Designing a minibinder against a Clostridium aminoglycoside phosphotransferase domain-containing protein

Target sequence: MKLIQAALNIFSKLDKENILSIFKDLGEGLGKIHSDRVFNYADGWDEKIKADNFQNYKIRKLEQRMEEIENQNLPDKELLFEAIDIIKQNYKEIFGVTEFRLTHNDFDGRNVLVEENAGIYKIKAIIDFEQSYHDNCENDLANLYFKYFIVNKQYEKCFIDGYRLYMKIDDNFHKKLKYYLILMVIEHCS

Starting binder sequence: HLSPEDQARADRLLGIAGIHYRKIFQYEGIALRTSDPDERAEAERLADEYQGLLAEVRFQLAEIGDPNYTRNLMLAFLRENIAVIREE

In silico complex, binder last:
């Protein structure tokens, strides 16, 4: 008997072994997506922003974001401006990626469908690729870290066991992680 | 919208969450930089402890039902960590 549903809906009902198995399957699935092809450039750029390369584009996008934050007079705008300044001061390390890959950019349990069969849960599909582009694939890892792995290292380990079958994780990823989280704050809070 | 009582409780929990985020990153940073295996093990243990504390705080925040839960956690992380990250 098969039941298909979003993984988010069932995490509270699953035993630990099933949750860990799902995270390993997620790692395999995302690893396959990231490893499929390598591109020398990113895409999905706002056509109104002229830039010669990925780093210049990301910086100009942040400057556009600053203008939007100021025009909206957001209550946290000074904090967000400071965050943007930190990213701009470290842009070479943060935006130094040269191998671009299909990046989901909205990857979490809402977008993962699982199938149950006789008490065993398997991933059936990854959905909602509307935000996906050829991009820095570490964005997907940072998103999972903030949502899941920062409070559960066993989930991270199982995910990595699956992901590493297809993709190497940069030795410096964890050093860059705090900057990726700042970028996430800028993107979600503006 | 939250009641004033729920908003005050959420604000307090968000402050605590921000501190836990800071401790996790501080101890993970020590574990990555150190060449001393005893220091690394202690830093990893402390990071794990604060991860558990953060998980508990995030659960309590979710129970309040703040429609801006994710956004507010992201801001709480940033408020408590921005000065430390700048110094690095």
């Amino acid at each position: 008997m098969k039941l298909i549903q979003a993984a988010l809906n069932i995490f509270s009902k699953l035993d630990k072994e099933n949750i860990l198995s799902i995270f390993k399957d997620l790692g395999e699935g995302l690893g396959k997506i990231h490893s499929d092809r390598v591109f020398n450039y990113a895409d999905g750029w706002d056509e109104k922003i002229k830039a010669d390369n990925f780093q210049n584009y990301k910086i100009r996008k942040l400057e556009q974001r600053m203008e939007e934050i100021e025009n909206q007079n957001l209550p946290d705008k000074e904090l967000l401006f400071e965050a943007i300044d930190i990213i701009k001061q470290n842009y070479k390390e943060i935006f130094g990626v040269t191998e671009f890959r299909l990046t989901h950019n909205d990857f979490d349990g809402r977008n993962v469908l699982v199938e149950e069969n006789a008490g065993i849960y398997k991933i059936k599909a990854i959905i909602d690729f509307e935000q996906s582009y050829h991009d820095n694939c570490e964005n997907d890892l940072a998103n999972l870290y903030f949502k899941y792995f920062i409070v559960n290292k066993q989930y991270e380990k199982c995910f990595i066991d699956g992901y590493r079958l297809y993709m190497k994780i940069d030795d410096n990823f964890h050093k860059k992680l705090k900057y990726y989280l700042i970028l996430m704050v800028i993107e979600h809070c503006s | 919208h939250l009641s004033p009582e729920d908003q005050a409780r959420a604000d307090r929990l968000l402050g605590i969450a921000g501190i836990h985020y800071r401790k996790i990153f501080q101890y993970e940073g020590i574990a990555l930089r150190t060449s001393d295996p005893d220091e690394r093990a202690e830093a990893e243990r402390l990071a794990d402890e604060y991860q558990g504390l953060l998980a508990e705080v995030r659960f309590q925040l979710a129970e309040i039902g703040d429609p801006n839960y994710t956004r507010n956690l992201m801001l709480a992380f940033l408020r408590e960590n921005i000065a430390v990250i700048r110094e690095e």

All structures and binding effects described here are computed predictions, not measurements.

1. Is changing binder Arg86 to Lys expected to enhance or reduce affinity? Prediction: Neither. Arginine forms salt bridges with target Glu82 and Asp85, while lysine keeps the bridge to Glu82 and a contact with target Ile86, which appears to be enough. The parent sequence, meaning the best design so far, remains the starting one.

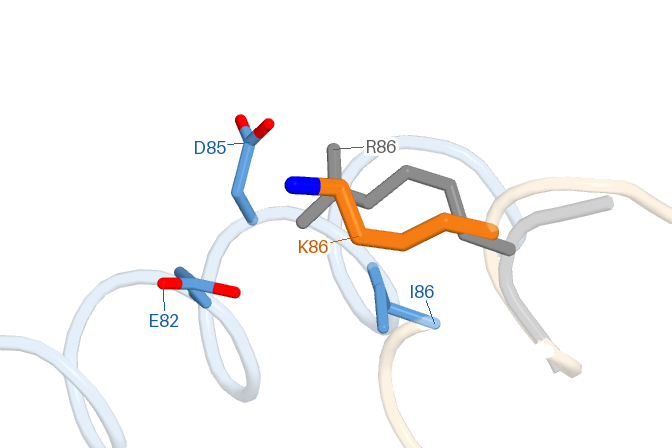
Binder Arg86 to Lys, with the old side chain in gray, the new one in orange, and target Glu82, Asp85 and Ile86 in blue. Dashes in these pictures mark polar contacts in a single prediction; the discussion ignores those that don't recur across predictions.

2. Is binding impaired by changing binder Asp38 to Glu? Prediction: No, it is preserved. Neither acid makes a steady target contact from this spot in helix 2, so the extra length probably has nothing to act on. The parent keeps Asp38.

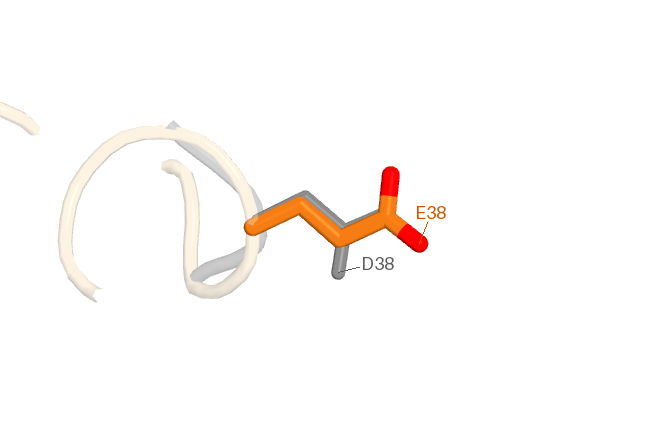
Binder Asp38 to Glu, with no target residue near enough to draw.

3. Is there any binding penalty from changing binder Gln51 to Phe? Prediction: Yes, a penalty. In helix 2, glutamine lies against target Ile150 and Lys153, whereas phenylalanine meets Ile150 and Val151. Binder Ile24 and Leu54 lose their contacts with this patch, suggesting that the bulky ring displaces its neighbors. The substitution is dropped.

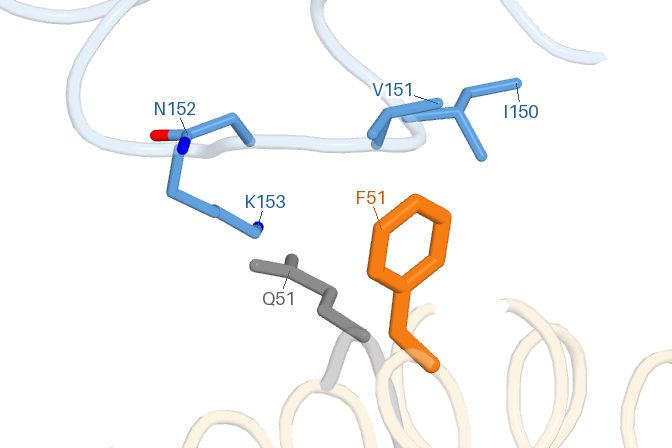
Binder Gln51 to Phe, beside target Ile150, Val151 and Lys153.

4. Is the mutant with binder Leu73 to Phe and Arg79 to Leu better, worse or the same as the parent sequence? Prediction: Far worse. In the parent's helix 3, Leu73 grazes target Phe146, and Arg79 pairs with target Asp76 while resting on target Leu79. The mutant cannot be placed reliably on the target, so contacts cannot tell us which substitution is responsible. Neither is kept.

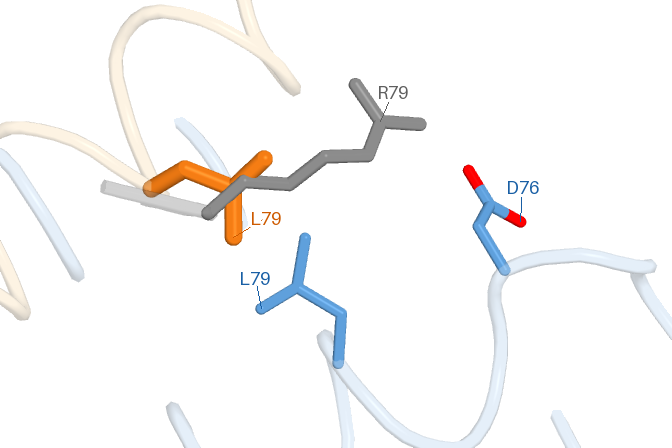
Binder Arg79 to Leu, with target Asp76 and Leu79.

5. How do binder Leu54 to Glu and Arg71 to Gln affect binding? Prediction: Negatively, and strongly so. Leu54 in helix 2 covers target Ile150 and Val151, but glutamate hardly reaches Val151. In helix 3, Gln71 stays against target Cys189 without arginine's hydrogen bond to its backbone. Both a charge beside a nonpolar patch and the missing bond may contribute, and the parent stands.

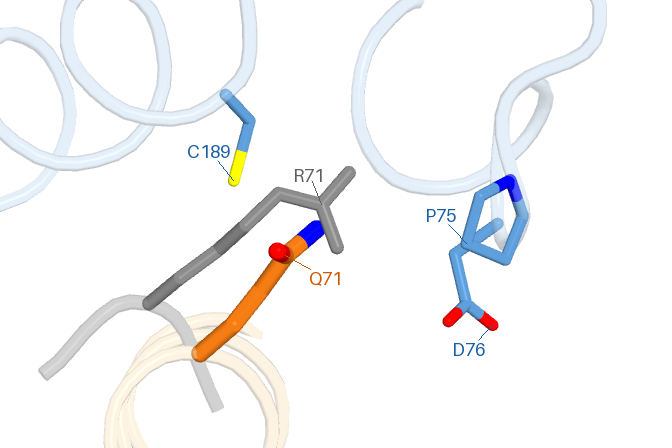
Binder Arg71 to Gln, near target Pro75, Asp76 and Cys189.

6. If we want tighter binding, is the mutant with binder Asn81 to Leu worth synthesizing? Prediction: Yes, it likely binds better. Asparagine has no steady partner, whereas leucine reaches from helix 3 to target Lys178 and Ile182. Burying this nonpolar surface seems to outweigh losses elsewhere, including the salt bridge from binder Arg79 to target Asp76. Leu81 joins the parent sequence.

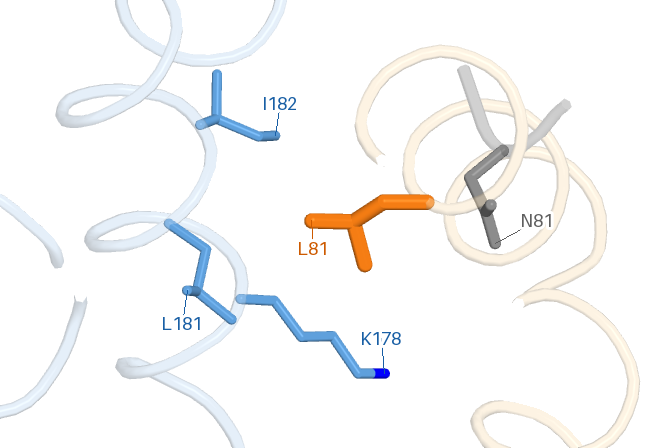
Binder Asn81 to Leu, with target Lys178, Leu181 and Ile182.

7. Should we expect binder Leu73 to Ala and Leu81 to Thr to enhance or reduce affinity? Prediction: Reduce it greatly. Alanine gives up a glancing contact with target Phe146, while threonine still meets target Lys178 and Ile182. Both helix 3 side chains now offer less nonpolar surface, a plausible cost that we cannot divide between them. Both leucines stay.

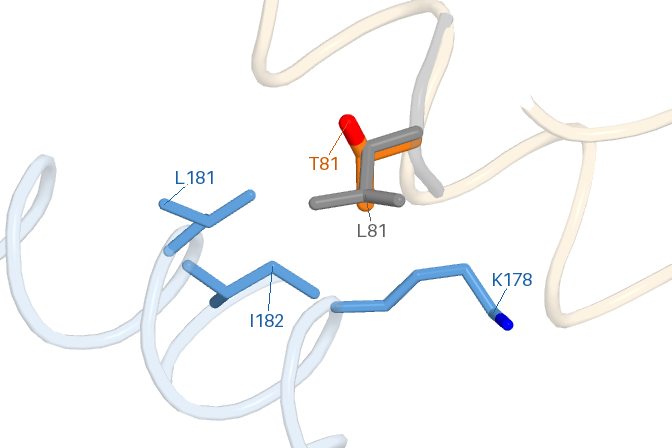
Binder Leu81 to Thr, with target Lys178, Leu181 and Ile182.

8. Does changing binder Gln51 to Arg impair binding? Prediction: No, it is preserved. Arginine keeps glutamine's contacts with target Ile150 and Val151 and adds a hydrogen bond to the Ile150 backbone. However, it brings positive charge near target Lys153, which loses its salt bridge to binder Glu28. These effects may cancel, and Gln51 remains.

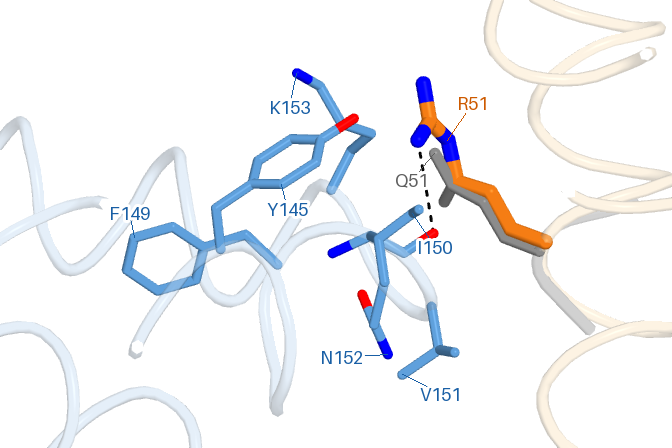
Binder Gln51 to Arg, near target Ile150, Val151 and Lys153.

9. Is there any penalty from binder Gln51 to Met together with Leu75 to Tyr? Prediction: None, and no bonus either. Methionine adds target Lys153 to glutamine's contacts. In helix 3, tyrosine retains leucine's contacts with target Asp76, Leu79 and Cys189, reaches target Leu80 and hydrogen-bonds to the backbone of target Pro75. Binder Arg71 loses a salt bridge to Asp76, perhaps offsetting the gains. The parent is unchanged.

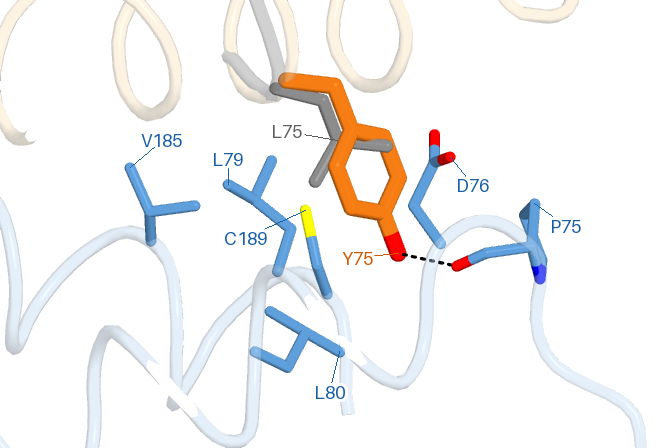
Binder Leu75 to Tyr, among target Pro75, Asp76, Leu79, Leu80 and Cys189.

10. With binder Arg58 to Asn, is binding better, worse or the same? Prediction: Worse. Arginine extends from helix 2 to hydrogen-bond with the backbone of target Phe146 and Lys147, and it lies along target Val151. Asparagine only brushes Val151 and is probably too short to make those bonds. Arg58 stays.

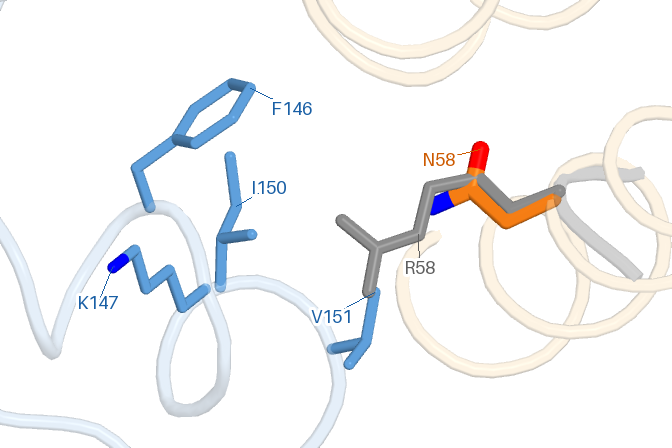
Binder Arg58 to Asn, with target Phe146, Lys147 and Val151.

11. What is the effect on binding of binder Ile24 to Arg and Leu54 to Val? Prediction: Negative. Arginine in helix 1 still meets target Ile150, but the shorter valine loses both Ile150 and Val151. Binder Tyr21 and Phe25 also come away from Ile150. Poorer coverage of this patch is a likely cause, though neither substitution is tested alone. Both are set aside.

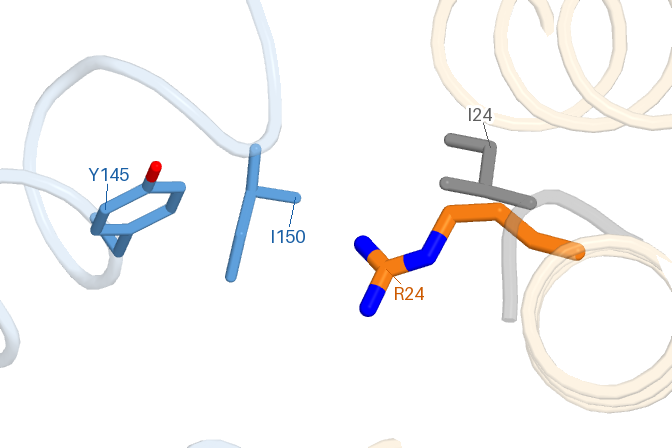
Binder Ile24 to Arg, beside target Tyr145 and Ile150.

12. Is the mutant with binder Tyr21 to Trp and Arg71 to Asp worth making for tighter binding? Prediction: No, it probably binds worse. Either ring in helix 1 contacts target Ile150. Asp71 hydrogen-bonds to target His188 but gives up arginine's salt bridge to target Asp76 and its bond to the backbone of target Cys189. The charge reversal is a reasonable suspect, although tryptophan may share the blame. The parent stands.

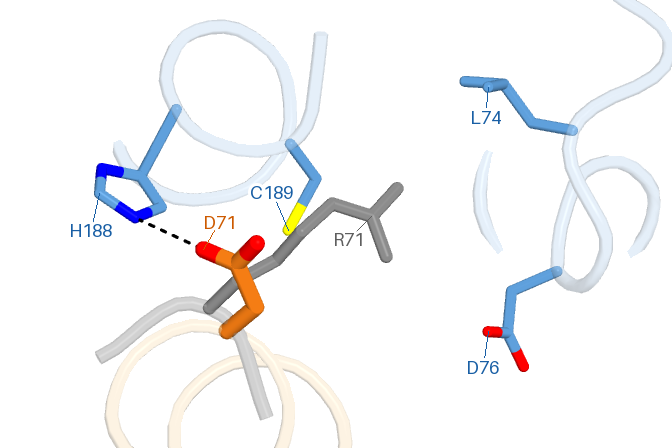
Binder Arg71 to Asp, near target Asp76, His188 and Cys189.

13. Is binder Leu78 to Phe expected to be affinity-enhancing or affinity-reducing? Prediction: Strongly reducing. From helix 3, leucine sits among target Leu79, Ala83, Ile182 and Val185. Phenylalanine touches all of these plus target Leu80, but binder Arg71 loses its salt bridge and binder Leu75 parts from target Leu79. The ring may be too large for the pocket, so touching more need not mean fitting better. Leu78 is retained.

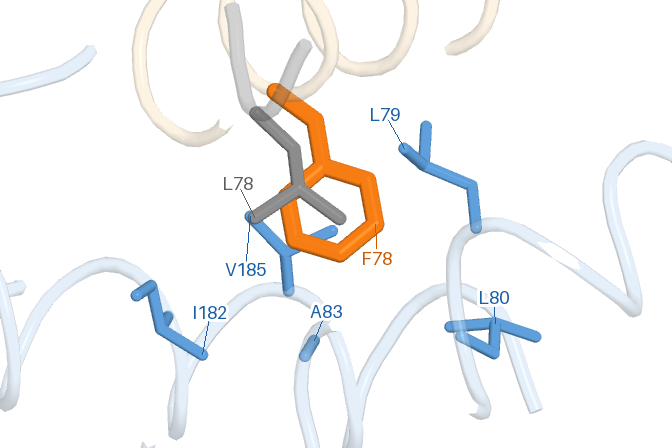
Binder Leu78 to Phe, among target Leu79, Leu80, Ala83, Ile182 and Val185.

14. Is binding impaired by combining binder Gln51 to Arg with Arg58 to Tyr? Prediction: No, it is preserved. Arg51 makes the same contacts as in mutant 8, where it is neutral alone. Tyr58 loses the backbone bond to target Lys147 but keeps the one to target Phe146 and still rests on target Val151. Unlike asparagine, it apparently has enough reach. Neither substitution is adopted.

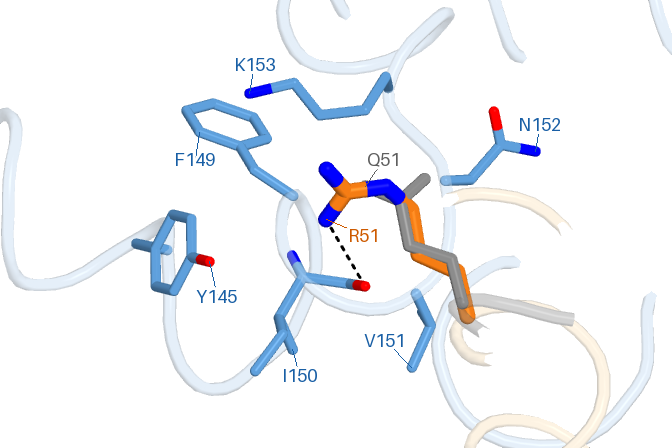
Binder Gln51 to Arg, with target Tyr145, Ile150, Val151 and Lys153.

15. Does the mutant with binder Leu75 to Ser and Phe77 to Met bind better, worse or the same as the parent sequence? Prediction: Better. Serine trades leucine's nonpolar contacts for a hydrogen bond to target Asp76. Methionine keeps phenylalanine's contacts with target Phe146 and Leu181 but leaves Ile150, while binder Phe25 and Leu81 gain contact with Leu181. A polar partner for the acid and a more flexible side chain may each help, but we cannot separate them. Both helix 3 substitutions enter the parent sequence.

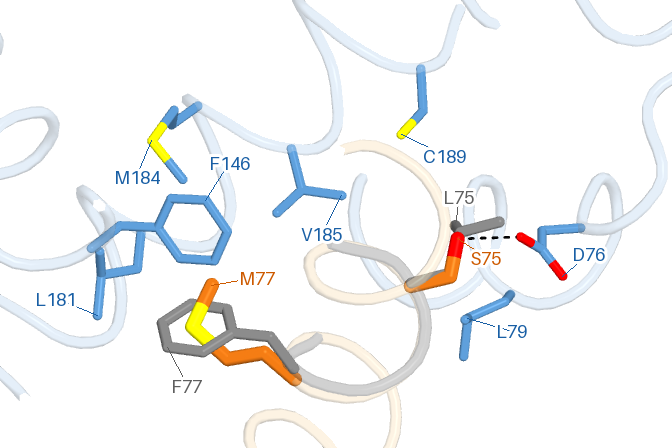
Binder Leu75 to Ser and Phe77 to Met, with target Asp76, Leu79, Phe146 and Leu181.

16. What does binder Leu32 to His do to binding? Prediction: Nothing. Both side chains lean from helix 1 against target His174, so this contact does not seem to require leucine in particular. The parent keeps Leu32.

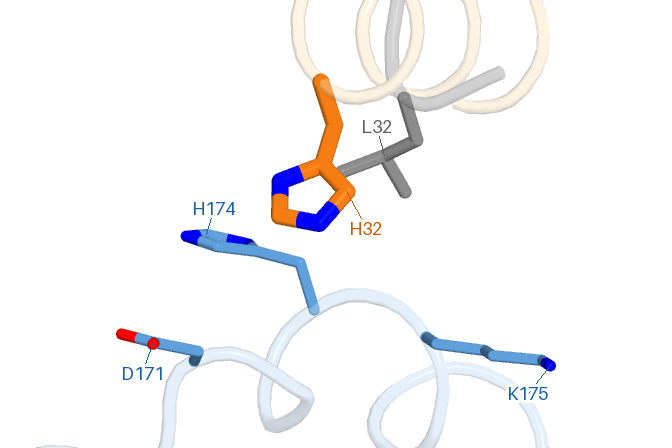
Binder Leu32 to His, near target Asp171, His174 and Lys175.

17. For tighter binding, should we synthesize the mutant with binder Ile24 to Leu and Gln51 to His? Prediction: Probably not, as binding looks unchanged. Leucine takes over isoleucine's contact with target Ile150. Histidine, like glutamine, touches Ile150, and it adds a bond to that residue's backbone and a contact with target Lys153. The contacts do not explain why these additions bring no gain. The parent stays as it is.

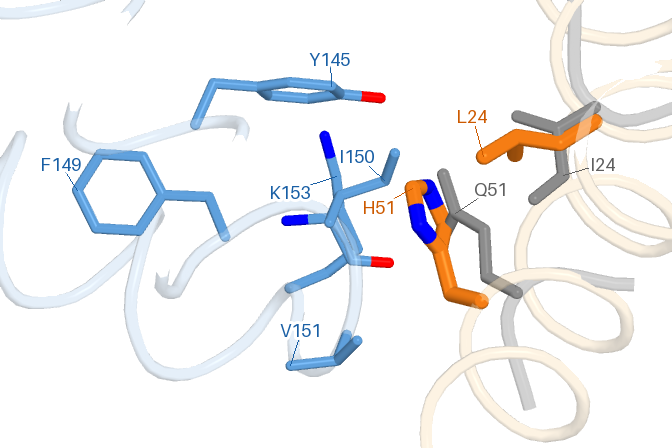
Binder Ile24 to Leu and Gln51 to His, around target Ile150, Val151 and Lys153.

18. Is changing binder Glu88 to Asp expected to enhance or reduce affinity? Prediction: Neither. Glutamate, in the binder's terminal loop, forms a salt bridge with target Lys178, which the shorter aspartate scarcely reaches. A bridge at the end of a chain may contribute little. Glu88 remains.

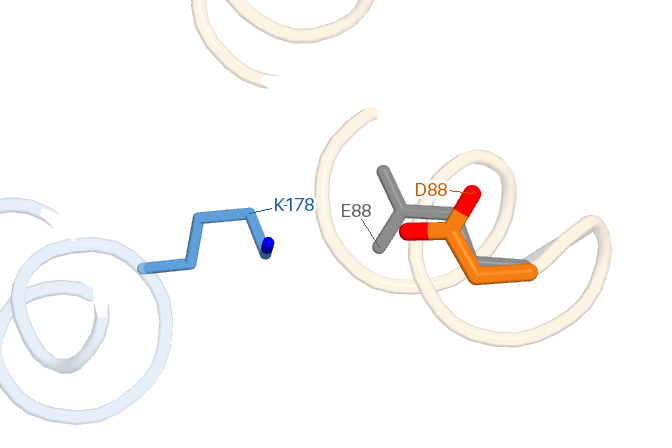
Binder Glu88 to Asp, beside target Lys178.

The best design carries Asn81 to Leu, Leu75 to Ser and Phe77 to Met. It is predicted to bind far better than the starting design, and its interface is modelled with confidence.

Final binder sequence: HLSPEDQARADRLLGIAGIHYRKIFQYEGIALRTSDPDERAEAERLADEYQGLLAEVRFQLAEIGDPNYTRNLMSAMLRELIAVIREE

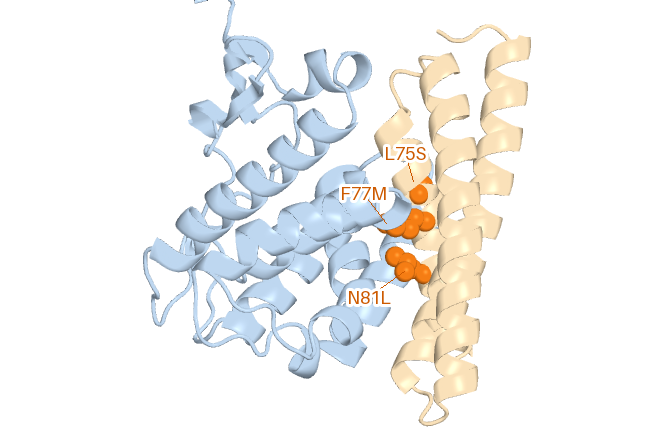
The final complex, with the target in pale blue, the binder in pale orange, and binder Ser75, Met77 and Leu81 as orange spheres.

So what does this target want from a binder? The predictions favor a largely nonpolar face on binder helix 3, formed by Met74, Met77, Leu78, Leu81, Ile82 and Ile85, lying across target Leu79, Ala83, Phe146, Leu181, Ile182 and Val185. Leucine is favored at binder positions 78 and 81, and Met77 is favored together with Ser75, which offers a hydrogen bond to target Asp76.

They also favor keeping target Ile150 and Val151 covered by binder Tyr21, Ile24, Phe25 and Leu54. Long hydrogen-bond donors reach the target's backbone, with arginine or tyrosine serving at binder position 58 and arginine at 71. Binder positions 32, 38, 86 and 88 tolerate the substitutions tried, and position 51 accepts several side chains.

The predictions argue against phenylalanine at binder position 51 or 78 and a short side chain at 58. Less certainly, because these substitutions come in pairs, they also argue against a smaller or charged residue at 54, replacing Arg71 or Leu73, and threonine at 81.